# Reshaping a minibinder against a DUF2218 domain

The target is a DUF2218 domain-containing protein from Pseudonocardiaceae, and the starting design is a helical minibinder of 91 residues.

Target sequence: MIVVIADEFGEDRSTTHTLPRKAGSMPTATGLTETSRARRYLSQLCKHLSNRGMHVETSGDTYGFADFGFGTCTLHAHPHGLVIELDVSEPRALKRAQQALTRDIERFGRRDALTVTWGP

Starting binder sequence: SGAELRLYALGLEYIRASPVGGVRGYIEYIKEKAPPKARRKIEKNERKIIRRLRKGAKIRLRDPREAEKLVKALDEFLELLAPSAPEIARQ

All structures and effects on binding come from computation, and none has been tested by experiment.

The binder lays its first helix across the target's β-strands. Along this helix, Leu5, Tyr8, Ala9 and Leu12 cover a patch that includes the target's Leu32, His76, His78 and Val83, while Glu13 and Arg16 reach toward its Thr30. Farther along the binder, Arg60, Pro64, Arg65 and Ala67 meet the target around Glu85, Tyr63 and Glu57.

Each design below adds one mutation to the incumbent, the best design so far.

## Design 1: R16E

Computationally, the binder carrying R16E binds less well than the incumbent. Arg16, in helix 1, forms salt bridges with the target's Glu85 and Asp87, hydrogen-bonds to Thr30 and rests against Thr28. The variant cannot be placed reliably, probably because glutamate brings negative charge to an already acidic patch.

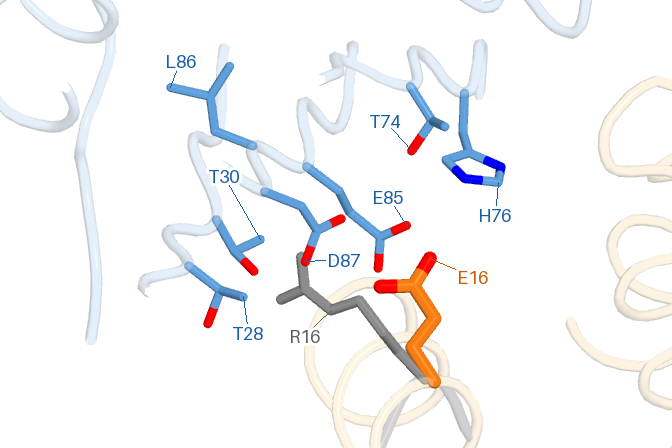
R16E overlaid on the earlier pose near the target's Thr30, Glu85 and Asp87, with the old side chain gray, the new one orange and target residues blue. Each close-up shows one of several predicted models, with close polar atoms joined by dashes; the discussion ignores those that don't recur across predictions.

## Design 2: R6E

With R6E, predicted binding worsens. Arg6, also in helix 1, lies against the target's Leu32, and the variant has no dependable pose. The shorter glutamate may cover that leucine less well, and its charge may be unwelcome near the target's Glu34.

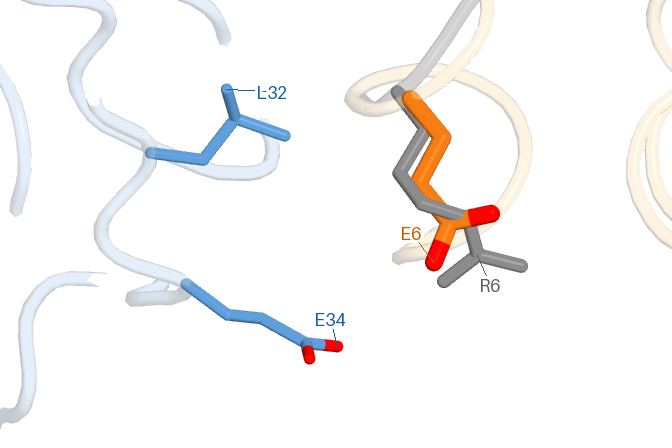
R6E beside the target's Leu32 and Glu34.

## Design 3: L12F

Introduced into this binder, L12F is a predicted setback. Leu12 sits on the binding face of helix 1, against the target's His76 and Glu85. Phenylalanine keeps the position hydrophobic, yet the placement becomes uncertain, suggesting that a broad, rigid ring fits poorly here.

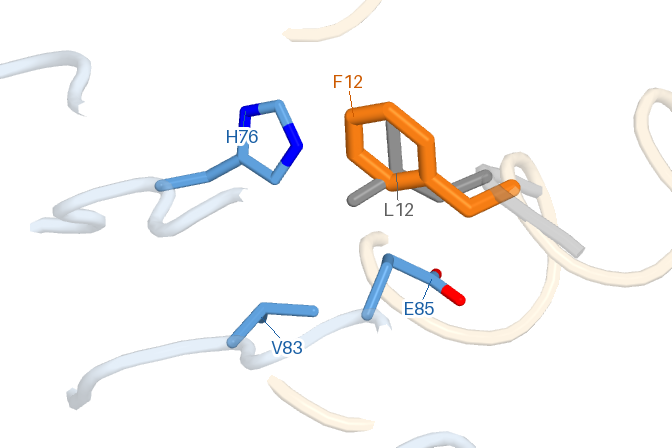
L12F with the target's His76, Val83 and Glu85.

## Design 4: R60A

After R60A, modeled binding is reduced. From helix 3, Arg60 forms a salt bridge with the target's Glu85. Alanine has neither the reach nor the charge to do so, which may be why no convincing complex emerges.

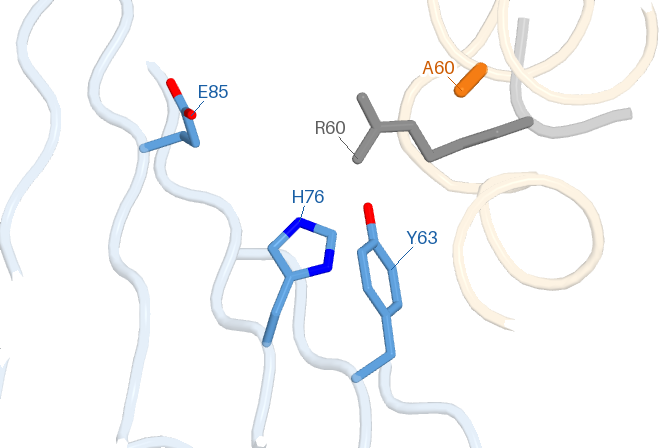
R60A near the target's Tyr63, His76 and Glu85.

## Design 5: L12E

If you make L12E, predicted binding falls sharply. No reliable pose is found, but glutamate would put a carboxylate where Leu12 touches the target's Glu85, inviting repulsion and a cost for burying charge. Together with L12F, this suggests that both shape and nonpolar character matter here.

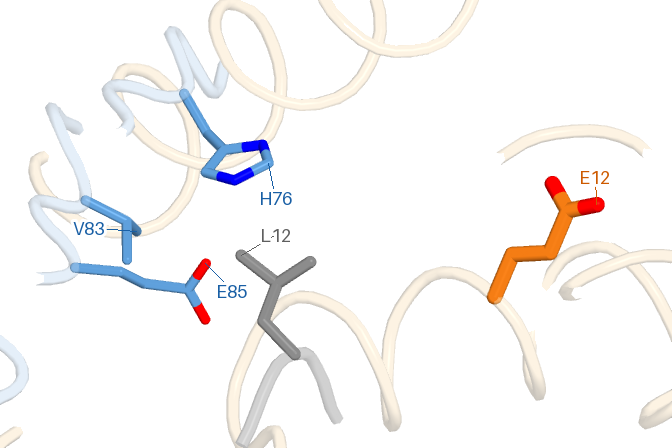
L12E overlaid on the earlier pose, with the target's His76, Val83 and Glu85.

## Design 6: L5Q

In the models, the binder carrying L5Q compares very unfavorably with the incumbent. Leu5, early in helix 1, nestles among the target's Leu32, Glu34, His78, His80, Gly81 and Val83. The variant's position is unresolved; its amide would probably give up water in this enclosed site without finding good replacement partners.

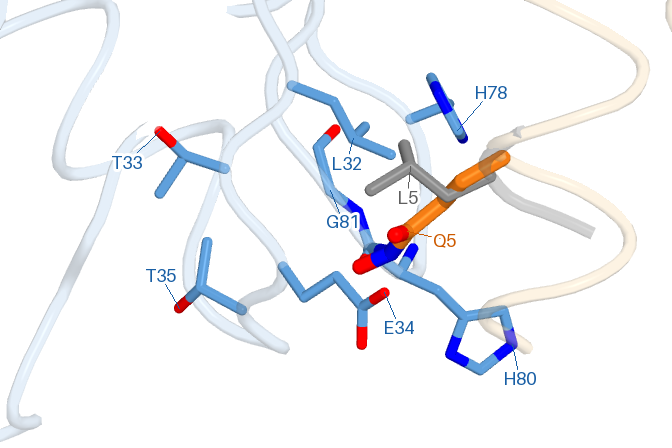
L5Q among the target's Leu32, Glu34, His78, His80 and Gly81.

## Design 7: Y8R

With Y8R, predicted binding worsens greatly. The ring of Tyr8, in helix 1, lies against the target's His76, His78 and Val83. Arginine gives no trustworthy pose, presumably because a flexible, charged chain is a poor substitute for an aromatic surface here.

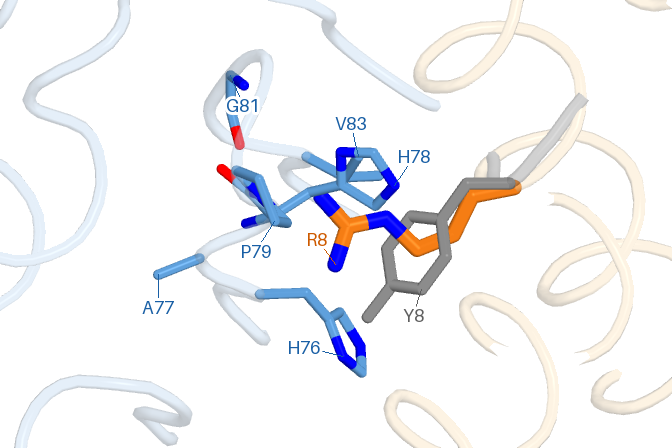
Y8R overlaid on the earlier pose near the target's His76, His78 and Val83.

## Design 8: R16F

R16F is a large predicted setback, and leaves the binder without a well-defined placement. Phenylalanine can reproduce neither Arg16's hydrogen bond to the target's Thr30 nor its salt bridges to Glu85 and Asp87. Since a neutral ring loses as well as an acid, the positive, hydrogen-bonding group itself seems to matter.

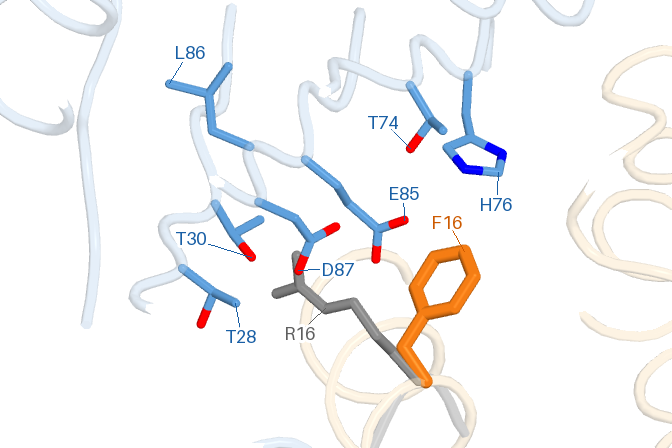
R16F overlaid on the earlier pose near the target's Thr30, Glu85 and Asp87.

## Design 9: E68Q

After E68Q, modeled binding is improved, and this design becomes the incumbent. Glu68, in helix 4, has no persistent target contact, whereas Gln68 rests on the target's Ser59 and hydrogen-bonds to Ser59 and Thr62. An amide can both donate and accept hydrogen bonds, which plausibly suits these hydroxyl-bearing residues.

The binder also shifts. Its Leu61 replaces Pro64 in a backbone hydrogen bond to the target's Tyr63, its Arg62 meets the target's Phe65, and its Pro64 takes over from Arg65 in packing against the target's Glu57. The salt bridge from the binder's Arg60 to the target's Glu85 is lost.

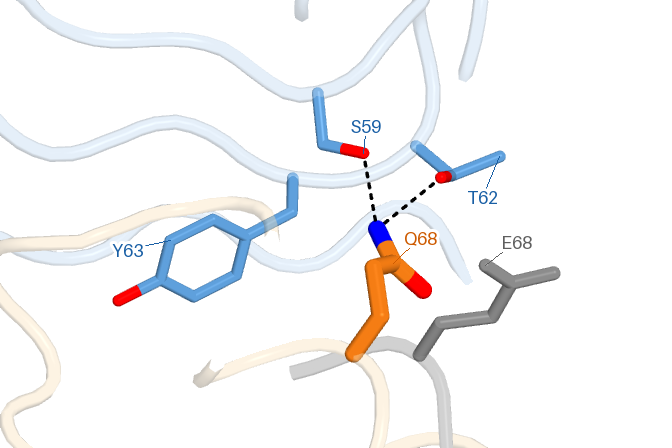
E68Q beside the target's Ser59, Thr62 and Tyr63.

## Design 10: R16E

If you make R16E in the Gln68 incumbent, predicted binding drops steeply. Arg16 still pairs with the target's Glu85 and Asp87 in the shifted pose, and reversing its charge again leaves no credible complex. Repulsion remains the likely cause.

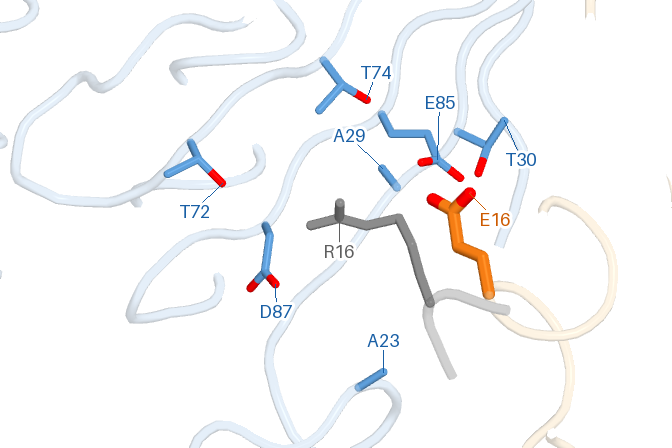
R16E overlaid on the earlier pose, with the target's Thr30, Glu85 and Asp87.

## Design 11: E13Q

Computationally, the binder carrying E13Q binds better than the incumbent, and replaces it. Glu13, in helix 1, by now only grazes the target's Thr30, Glu85 and Pro120. Gln13 settles against Thr30 and hydrogen-bonds to it. Removing a negative charge near the target's Glu85 may help too.

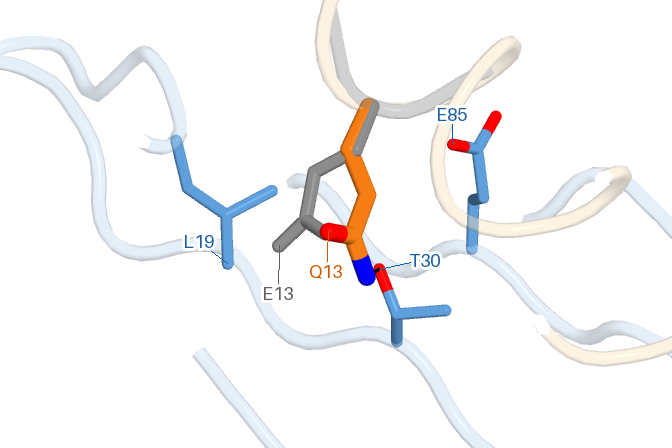
E13Q near the target's Leu19, Thr30 and Glu85, with the old binder overlaid on the new pose.

## Design 12: K69L

With K69L, predicted binding worsens. Neither lysine nor leucine at this helix 4 position stays in touch with the target. Elsewhere, the binder's Leu5 loses contact with the target's Leu32, but the contacts do not reveal how the mutation causes this.

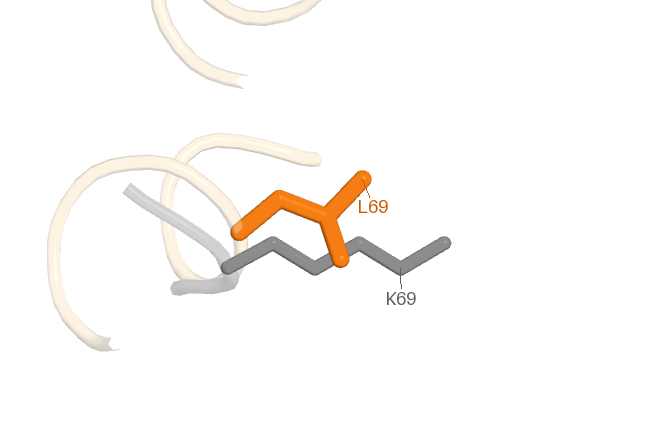
K69L, with no target residue close enough to be drawn.

## Design 13: Y8F

Y8F is a predicted setback. Phe8 retains tyrosine's contacts with the target's His76, His78 and Val83, but the binder moves. Its Leu12 leaves the target's Val83, its Arg62 leaves Phe65, and its Leu61 loses the backbone hydrogen bond to Tyr63. The tyrosine hydroxyl may therefore help set the binder's orientation.

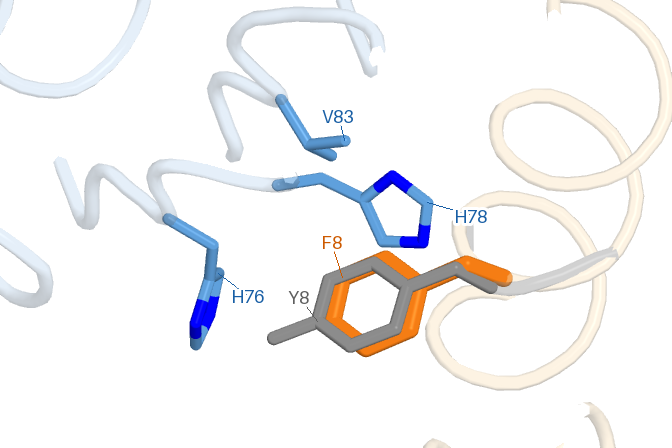
Y8F against the target's His76, His78 and Val83.

## Design 14: D75M

After D75M, modeled binding is improved, and the mutation joins Gln68 and Gln13 in the incumbent. Asp75, in helix 4, only brushes the target's His78, while Met75 lies against both His78 and Pro79. A longer, flexible, nonpolar chain seems well suited to these rings. The pose shifts, and the binder's Ala9 loses contact with the target's Leu32.

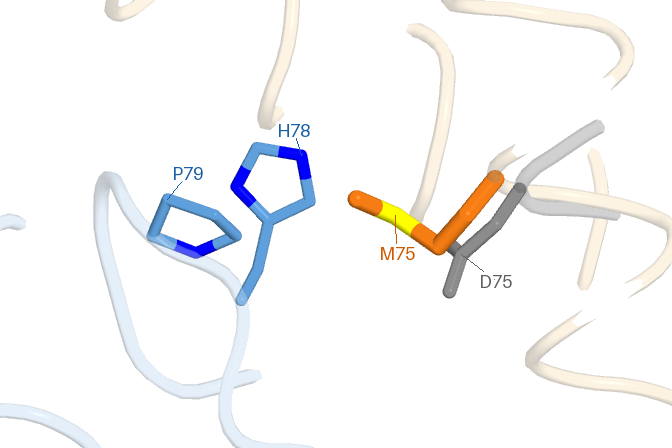
D75M beside the target's His78 and Pro79.

## Design 15: S18D

If you make S18D, predicted binding goes down. This position, in the loop after helix 1, has no lasting target contact with either side chain. The binder's Tyr8 loses a hydrogen bond that it makes to the target's His76 in the incumbent, an indirect effect with no clear explanation.

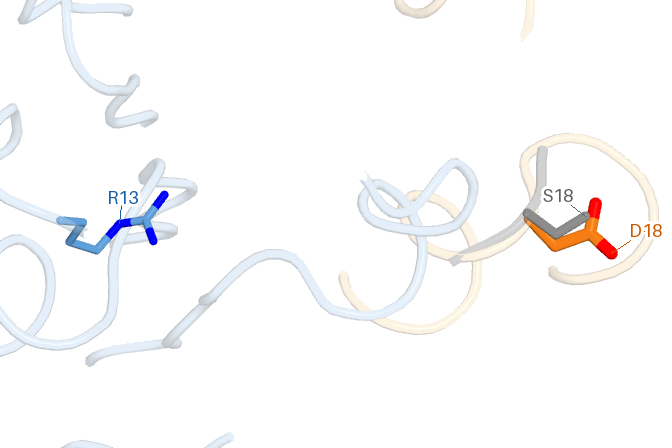
S18D with the target's Arg13.

## Design 16: L61R

In the models, the binder carrying L61R compares favorably with the incumbent and takes its place. Leu61, in helix 3, touches the target's Thr74 and makes a backbone hydrogen bond to Tyr63, whereas Arg61 holds no regular target contact. The binder's Ala9 does return to the target's Leu32, but the contacts do not fully explain the gain.

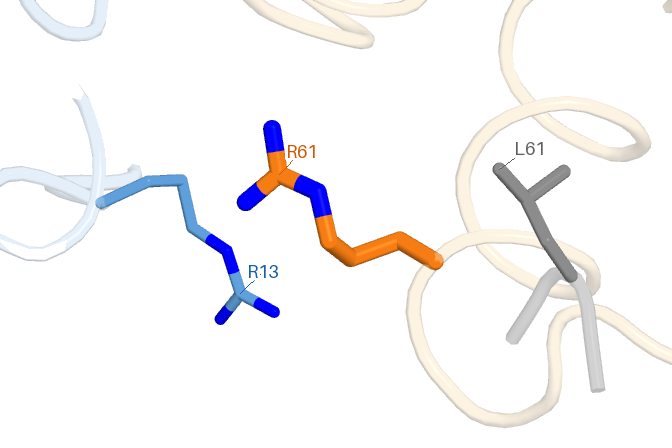
L61R with the target's Arg13, the old binder overlaid on the new pose.

## Design 17: Y8R

With Y8R in this incumbent, predicted binding worsens greatly, and the pose is again indeterminate. Tyr8 now hydrogen-bonds to the target's His76 as well as lying against His76, His78 and Val83. The results for arginine and phenylalanine together suggest that both the ring and its hydroxyl contribute.

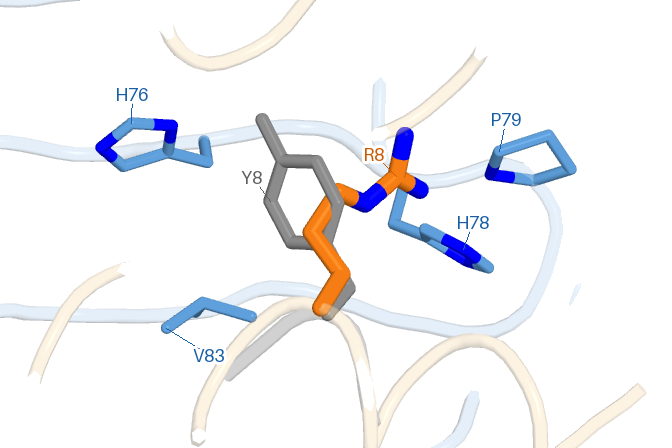
Y8R overlaid on the earlier pose, with the target's His76, His78, Pro79 and Val83.

## The resulting binder

Design 16 is the best overall. It carries E13Q, L61R, E68Q and D75M, has a confidently modeled interface, and is predicted to bind far better than the starting design.

Final binder sequence: SGAELRLYALGLQYIRASPVGGVRGYIEYIKEKAPPKARRKIEKNERKIIRRLRKGAKIRRRDPREAQKLVKALMEFLELLAPSAPEIARQ

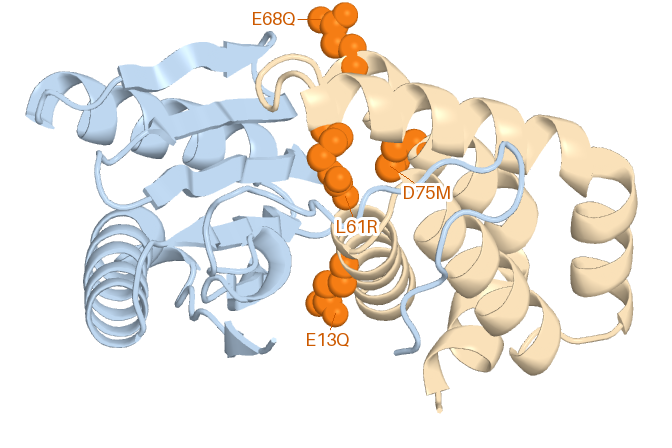
The final complex, with the target pale blue, the binder pale orange and side chains that differ from the start as orange spheres.

## What this target wants from a binder

The predictions favor a helix with a largely nonpolar face over the target's Leu32, His76, His78 and Val83. Binder positions 5, 8 and 12 carry this core, with leucine preferred at 5 and 12 and tyrosine at 8, where it can both pack and hydrogen-bond to the target's His76.

Near the target's acidic Glu85 and Asp87, they favor arginine at binder positions 16 and 60. Arg60 has its salt bridge to Glu85 again in the final model; Arg16 is not among that model's steady contacts, so its support comes from the earlier designs.

At the edges, they favor glutamine at binder positions 13 and 68, facing the target's Thr30 and Ser59, and methionine at 75, against its His78 and Pro79. Arginine is also preferred at 61, for unclear reasons.

The changes the models disfavor are acids at binder positions 6, 12, 16 and 18, phenylalanine at 8, 12 and 16, glutamine at 5, arginine at 8, alanine at 60 and leucine at 69. Positions 18 and 69 show that even a residue without steady target contact can alter predicted binding.